# Nanobody substitutions against a Desulfovibrio piger cation transporter domain

The starting design was a 119-residue nanobody (VHH) modelled against a cation transporter dimerization domain-containing protein from Desulfovibrio piger. All structures and outcomes here were computed, with each predicted complex judged at its interface, and none were measured.

Target sequence: IDPEERGDVQEEATPAQTAVAELAWKEVEQAVGREPLLCCAHGYHAYTLPVYGLCISFHCCVRHELSVEEAHQLTVRLEKKLRERLPLLGRILIHLEPPRTESAPLGK

Starting nanobody: EVQLVESGGGVVQPGGSLRLSCAASGSTFADFIVAWYRQAPGKQRELVALIDVYGVEASADSVKGRFTISRVNAKDTVYLQMNSLRPEDTALYYCYMFRVVRGVIEEYWGQGTLVTVSS

The predicted pose of the binder on its target:
Amino acid sequence: IDPEERGDVQEEATPAQTAVAELAWKEVEQAVGREPLLCCAHGYHAYTLPVYGLCISFHCCVRHELSVEEAHQLTVRLEKKLRERLPLLGRILIHLEPPRTESAPLGK
Amino acid sequence: EVQLVESGGGVVQPGGSLRLSCAASGSTFADFIVAWYRQAPGKQRELVALIDVYGVEASADSVKGRFTISRVNAKDTVYLQMNSLRPEDTALYYCYMFRVVRGVIEEYWGQGTLVTVSS
């Protein structure tokens, strides 16, 4: 049985989820772009949870390794900024990823 | 008994323009995010453009630069200005609005207004 035929892929976004995703990605890109410790945002996902309502998640790479405390403070700061711009969101989940490794040397 | 009523649809030639209107009754737009969706025959409904409570707008890549959404809260009306229309813009256009109150999504749809772009 094909997983896609049984709906193993995430359910289709509702109209509200689709709309909030469009708004949120602009705000996330701006907020992440103003953070010197972060590079790119990606892996955007909008979803609905009971009690919390509309929620988003996304991933960002850090530019260099951070302590647990630094990473925590960074995510708290970023979440606060996003909630100020998008007060309709119930939960914002931010996945920090490690710095990217250097590219292979010239001469491949 | 909140109702959304779209108007302004019609038949236009490629390259033409139309302005769609969405008027609310029984409630006000002020607290709602408002969007236009469209559905062409045999296709899935897709987001066209939206505007939030602060006036920040977003639009689908397929219409960016050609369509502009605006709101006039004093009139409880949202507009979609459609320029440089193409045959692939032919669809039933729906007004949609929603807000989140204490985690509950409150949403409303209009009945749709037909836009046909043909020579």

Numbering runs sequentially along each chain rather than following an antibody scheme.

The nanobody sat along a target helix. Its framework residues Y37 and W109, with Y96 of CDR3, packed against target P15, while Y37 and Y96 hydrogen-bonded to the backbone of target P15 and A16, respectively. Further along, binder L47, L50 and D52 covered target T18, E22 and L23. In CDR3, F98, V100 and I105 shared a hydrophobic patch of target A16, A19, L54 and L88. Binder I33 and Y54 reached the target loop at L88 and P87.

## G103F

With G103F in CDR3, predicted affinity fell. The glycine had only grazed target V51, Y52 and G53. Phenylalanine packed against target Y52, but binder F98 lost its contact with target L54. The new aromatic contact may not have repaid that loss, or the loop may have needed glycine's flexibility. The starting design remained the running best.

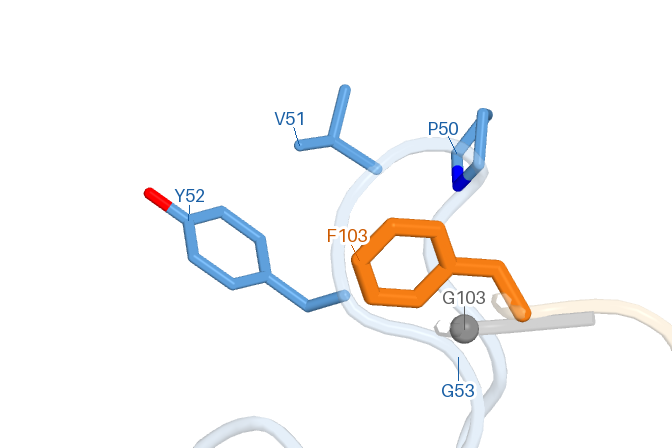
G103F beside target P50, V51, Y52 and G53, with the old side chain gray, the new one orange and target residues blue. Dashes in these pictures mark polar contacts in a single prediction; some don't hold up in repeat predictions, and the text doesn't count them.

## R102P

R102P, also in CDR3, ranked better and became the running best. Arginine had brushed target V51, and proline made no lasting contact, so the effect was probably indirect, perhaps through a stiffer loop.

The interface shifted as well. Binder I33 gained target P87, and binder Y54 gained target R85. Binder F98 and V100 both left target L54, and F98 also left target L88. Binder D52 now lay near target E27, bringing two negative charges together.

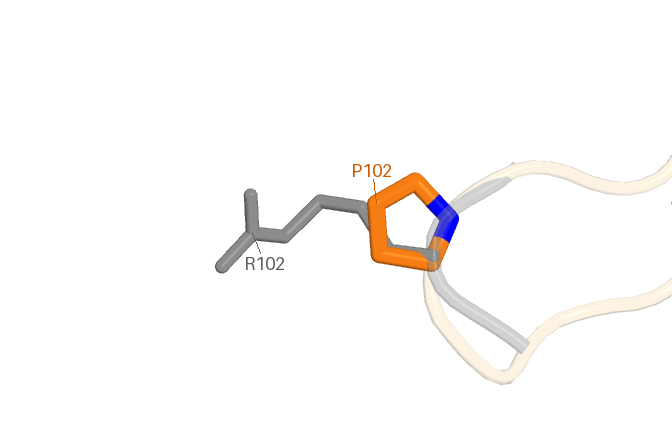
R102P, with no target residue near enough to be drawn.

## F98Y

Predicted affinity fell sharply with F98Y in CDR3. Phenylalanine had rested on target A16, A19 and V20, whereas the tyrosine candidate could not be placed reliably. Those nonpolar side chains offer a hydroxyl no hydrogen-bond partner, which suggests a close-fitting hydrophobic site.

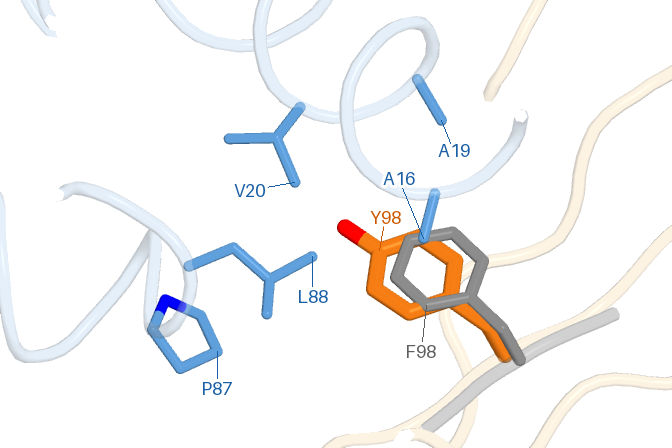
F98Y with target A16, A19, V20, P87 and L88.

## Y96N

The Y96N candidate ranked far worse. This CDR3 tyrosine had packed on target P15 and A16 and hydrogen-bonded to the A16 backbone. With asparagine, the modelled binding mode was uncertain. Asparagine can form hydrogen bonds, but it probably lacked the reach and broad surface of the ring.

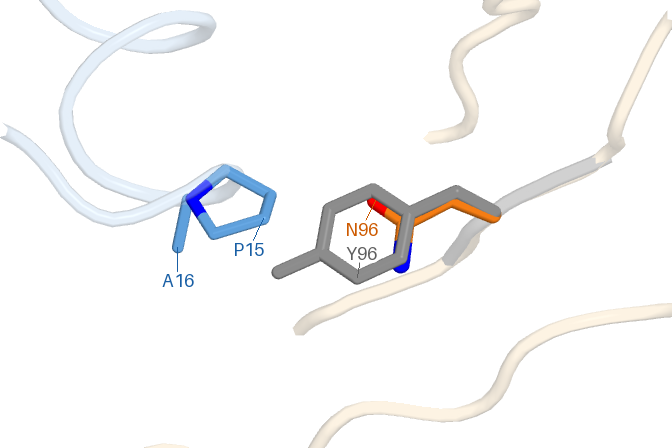
Y96N at target P15 and A16.

## Y96R

Y96R also lowered predicted affinity steeply. No dependable arrangement replaced the tyrosine's contacts with target P15 and A16. Arginine has ample length, so reach alone seemed insufficient, and a flexible, charged chain was probably a poor substitute for an aromatic ring against proline.

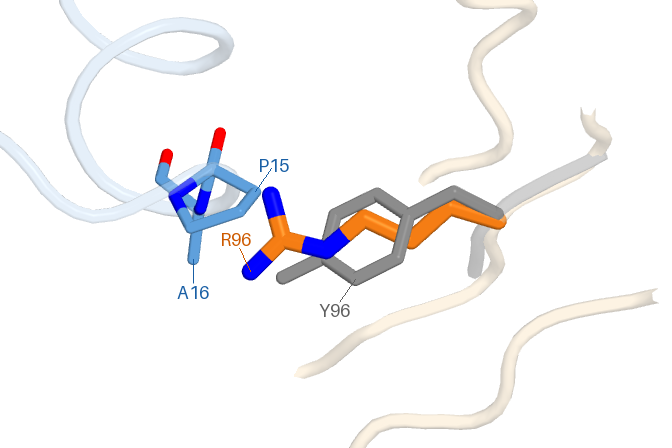
Y96R at target P15 and A16.

## S59K

In CDR2, S59K ranked far worse than the running best. Serine had made glancing contact with target E22. Lysine only skimmed E22 and target K26, forming no salt bridge with the glutamate. Repulsion from K26 was possible, but such faint contacts did not explain so large a drop.

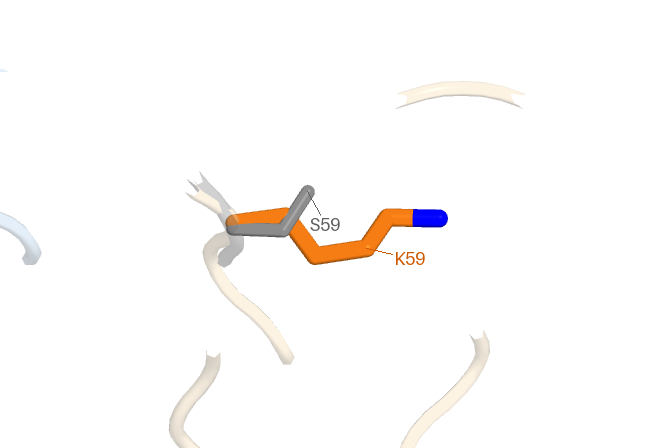
S59K, with no target residue within drawing range.

## D52T

D52T in CDR2 brought a large fall in predicted affinity. Aspartate had packed against target L23 while sitting near the like-charged E27. Threonine removed that charge, yet the complex could no longer be modelled with confidence. Its branch close to the backbone may have crowded the site or distorted the loop.

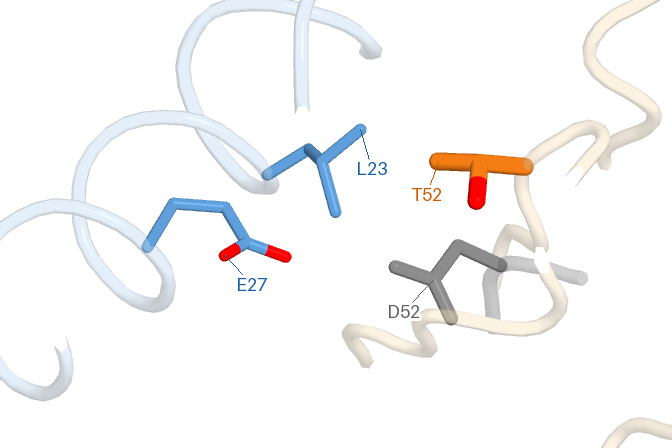
D52T next to target L23 and E27.

## F98V

The F98V substitution ranked far worse, with no reliable placement on the target. Valine kept the position hydrophobic but was probably too short to span target A16, A19 and V20 as the phenyl ring had.

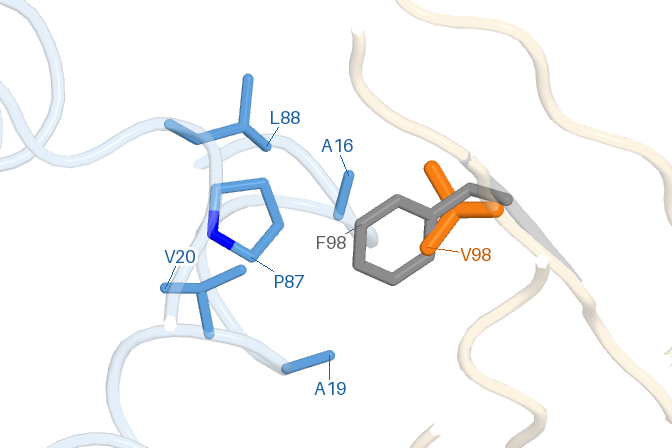
F98V facing target A16, A19, V20, P87 and L88.

## F98W

With F98W, predicted affinity dropped heavily. The phenylalanine's packing on target A16, A19 and V20 gave way to an uncertain model. Tryptophan is aromatic too, but its larger double ring may not have fitted. Together with the valine and tyrosine results, this pointed to a narrow tolerance in size and shape.

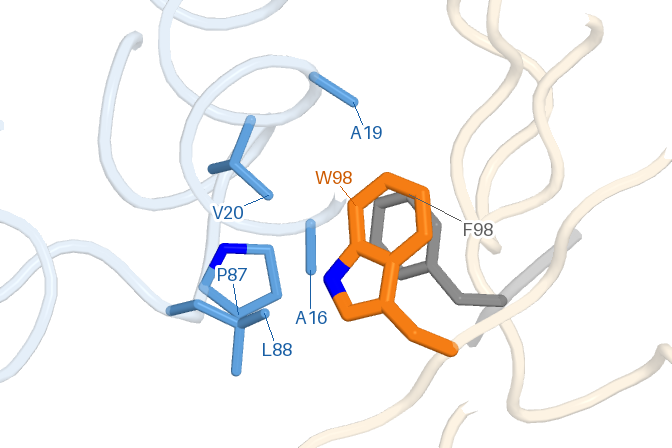
F98W facing target A16, A19, V20, P87 and L88.

## F98R

F98R ranked far worse and yielded no trustworthy complex. It put a positive charge where phenylalanine had covered the target's two alanines and valine, which could not compensate for burying it. None of the replacements tried had matched phenylalanine here.

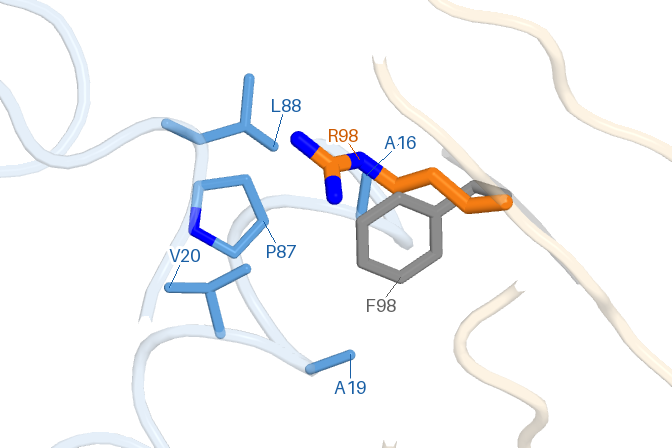
F98R among target A16, A19, V20, P87 and L88.

## I33P

Predicted affinity was much lower with I33P in CDR1. Isoleucine had bridged target L23 on the helix and P87 in the loop, and the proline candidate had no well-defined position. Proline has less reach and no backbone NH, so it may have both broken the bridge and disturbed the nanobody's local fold.

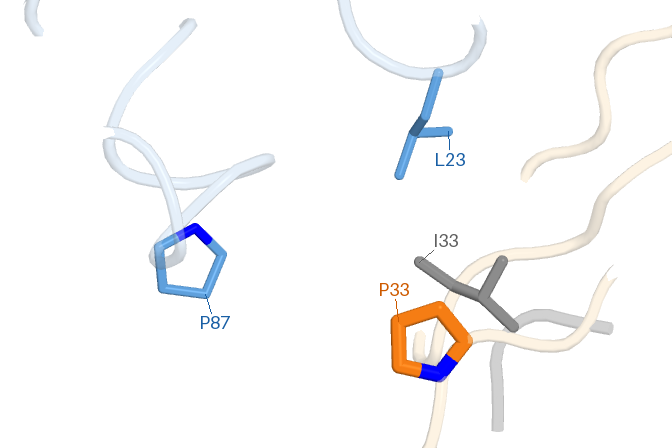
I33P with target L23 and P87.

## L50F

L50F in CDR2 ranked far below the running best. Leucine had nestled against target A19, E22 and L23, but with phenylalanine the prediction gave no convincing fit. The rigid, larger ring may have held the nanobody away from the helix.

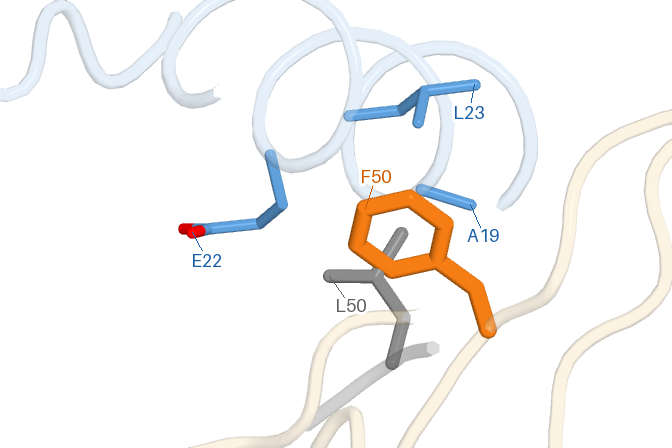
L50F against target A19, E22 and L23.

## S59Y

For S59Y, predicted affinity fell a long way. Like serine, tyrosine hardly met target E22, and binder L50 lost its packing on that residue. Since both lysine and tyrosine had done badly, added bulk seemed a likelier common cause than charge, although the contacts left the reason unclear.

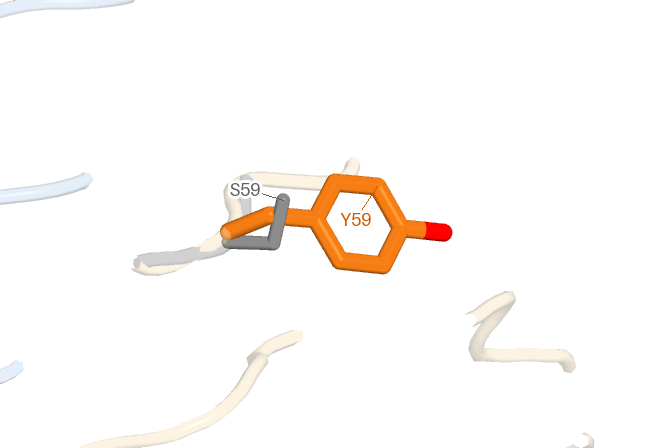
S59Y, with no target residue close enough to show.

## L50V

L50V ranked better and joined R102P in the running best. Valine kept leucine's contacts with target A19, E22 and L23, and binder V56 gained packing on target E27. A smaller hydrophobic side chain may have let CDR2 settle more comfortably on the helix, consistent with the poor result for phenylalanine.

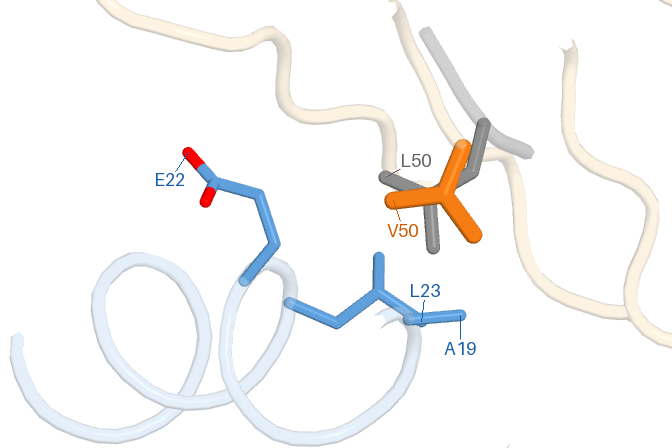
L50V against target A19, E22 and L23.

## E57D

E57D in CDR2 left predicted affinity about level. Glutamate had lightly touched target L23 and K26, while the aspartate candidate had a backbone hydrogen bond to K26. That bond brought no clear net benefit, and the substitution was not carried forward.

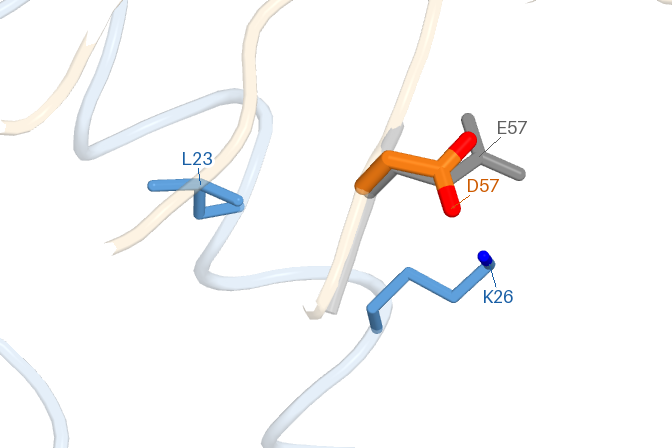
E57D near target L23 and K26.

## D52S

Predicted affinity rose with D52S, which was added to the running best. Serine kept the packing on target L23 and removed the negative charge beside target E27, although binder V56 lost its E27 contact. Relief of repulsion was a plausible reason, but threonine had been neutral too and fared much worse. The position therefore seemed to need a small side chain without threonine's extra methyl group.

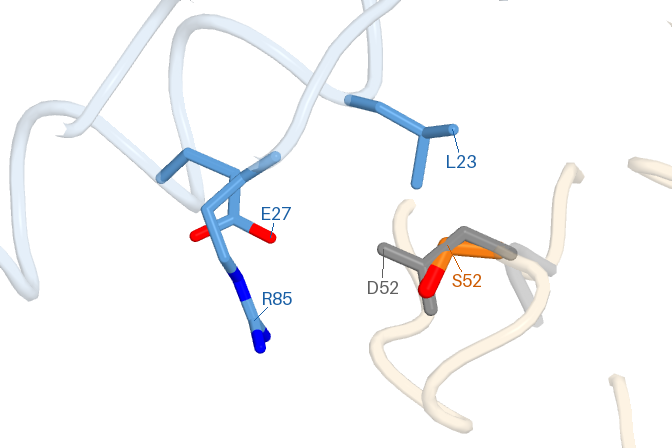
D52S with target L23, E27 and R85.

## V56L

The V56L candidate ranked about the same as the running best and was not kept. At this CDR2 position, valine had packed on target K26, and leucine reached both K26 and E27. Extra hydrophobic contact with flexible, charged side chains apparently counted for little.

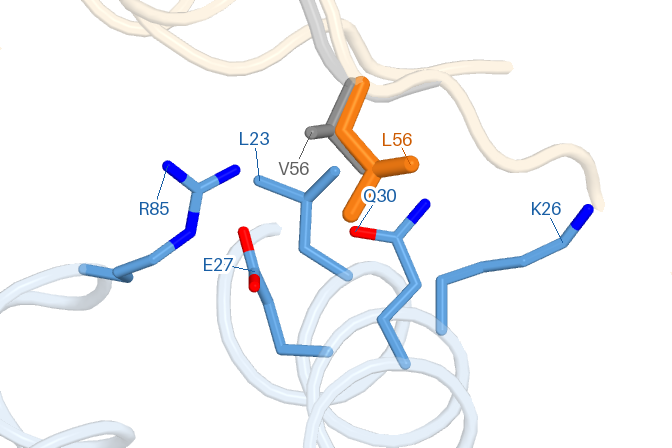
V56L alongside target L23, K26, E27, Q30 and R85.

## Final design

The best design overall carried L50V/D52S/R102P. It ranked far better than the starting nanobody, and its interface was predicted with confidence.

Final nanobody: EVQLVESGGGVVQPGGSLRLSCAASGSTFADFIVAWYRQAPGKQRELVAVISVYGVEASADSVKGRFTISRVNAKDTVYLQMNSLRPEDTALYYCYMFRVVPGVIEEYWGQGTLVTVSS

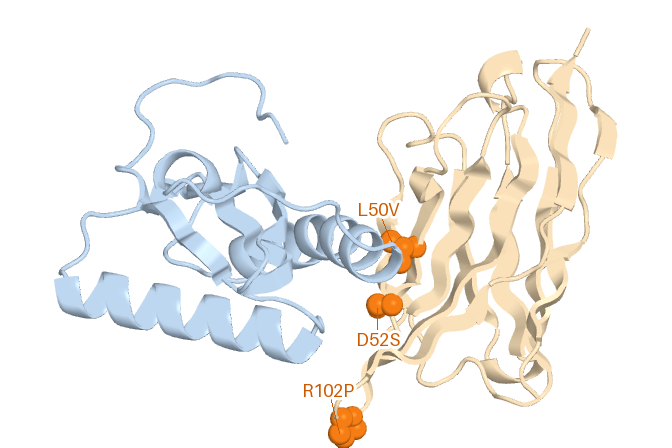
The whole final complex, with the target pale blue, the binder pale orange and side chains that differ from the start as orange spheres.

## What the predictions favored on this target

The predictions favored close, mostly hydrophobic packing along the target helix from P15 to K26. At one end, binder Y37, Y96 and W109 surrounded target P15, with the tyrosines hydrogen-bonding to the target backbone. Binder position 96 preferred tyrosine to asparagine or arginine. Position 98, over target A16, A19 and V20, preferred phenylalanine to every smaller, larger or more polar option tried.

Around target L23, compact side chains did best, namely valine at binder position 50 and serine at 52, the latter avoiding a negative charge near target E27. Binder I33 linked L23 to target P87, V100 and I105 covered the P87–L88 loop, and Y54 rested on target R85. Proline at binder position 102 helped without a steady contact of its own.

The models disfavored phenylalanine at binder position 50 or 103, threonine at 52, proline at 33 and large side chains at 59. Added contacts from positions 56 and 57 made little predicted difference.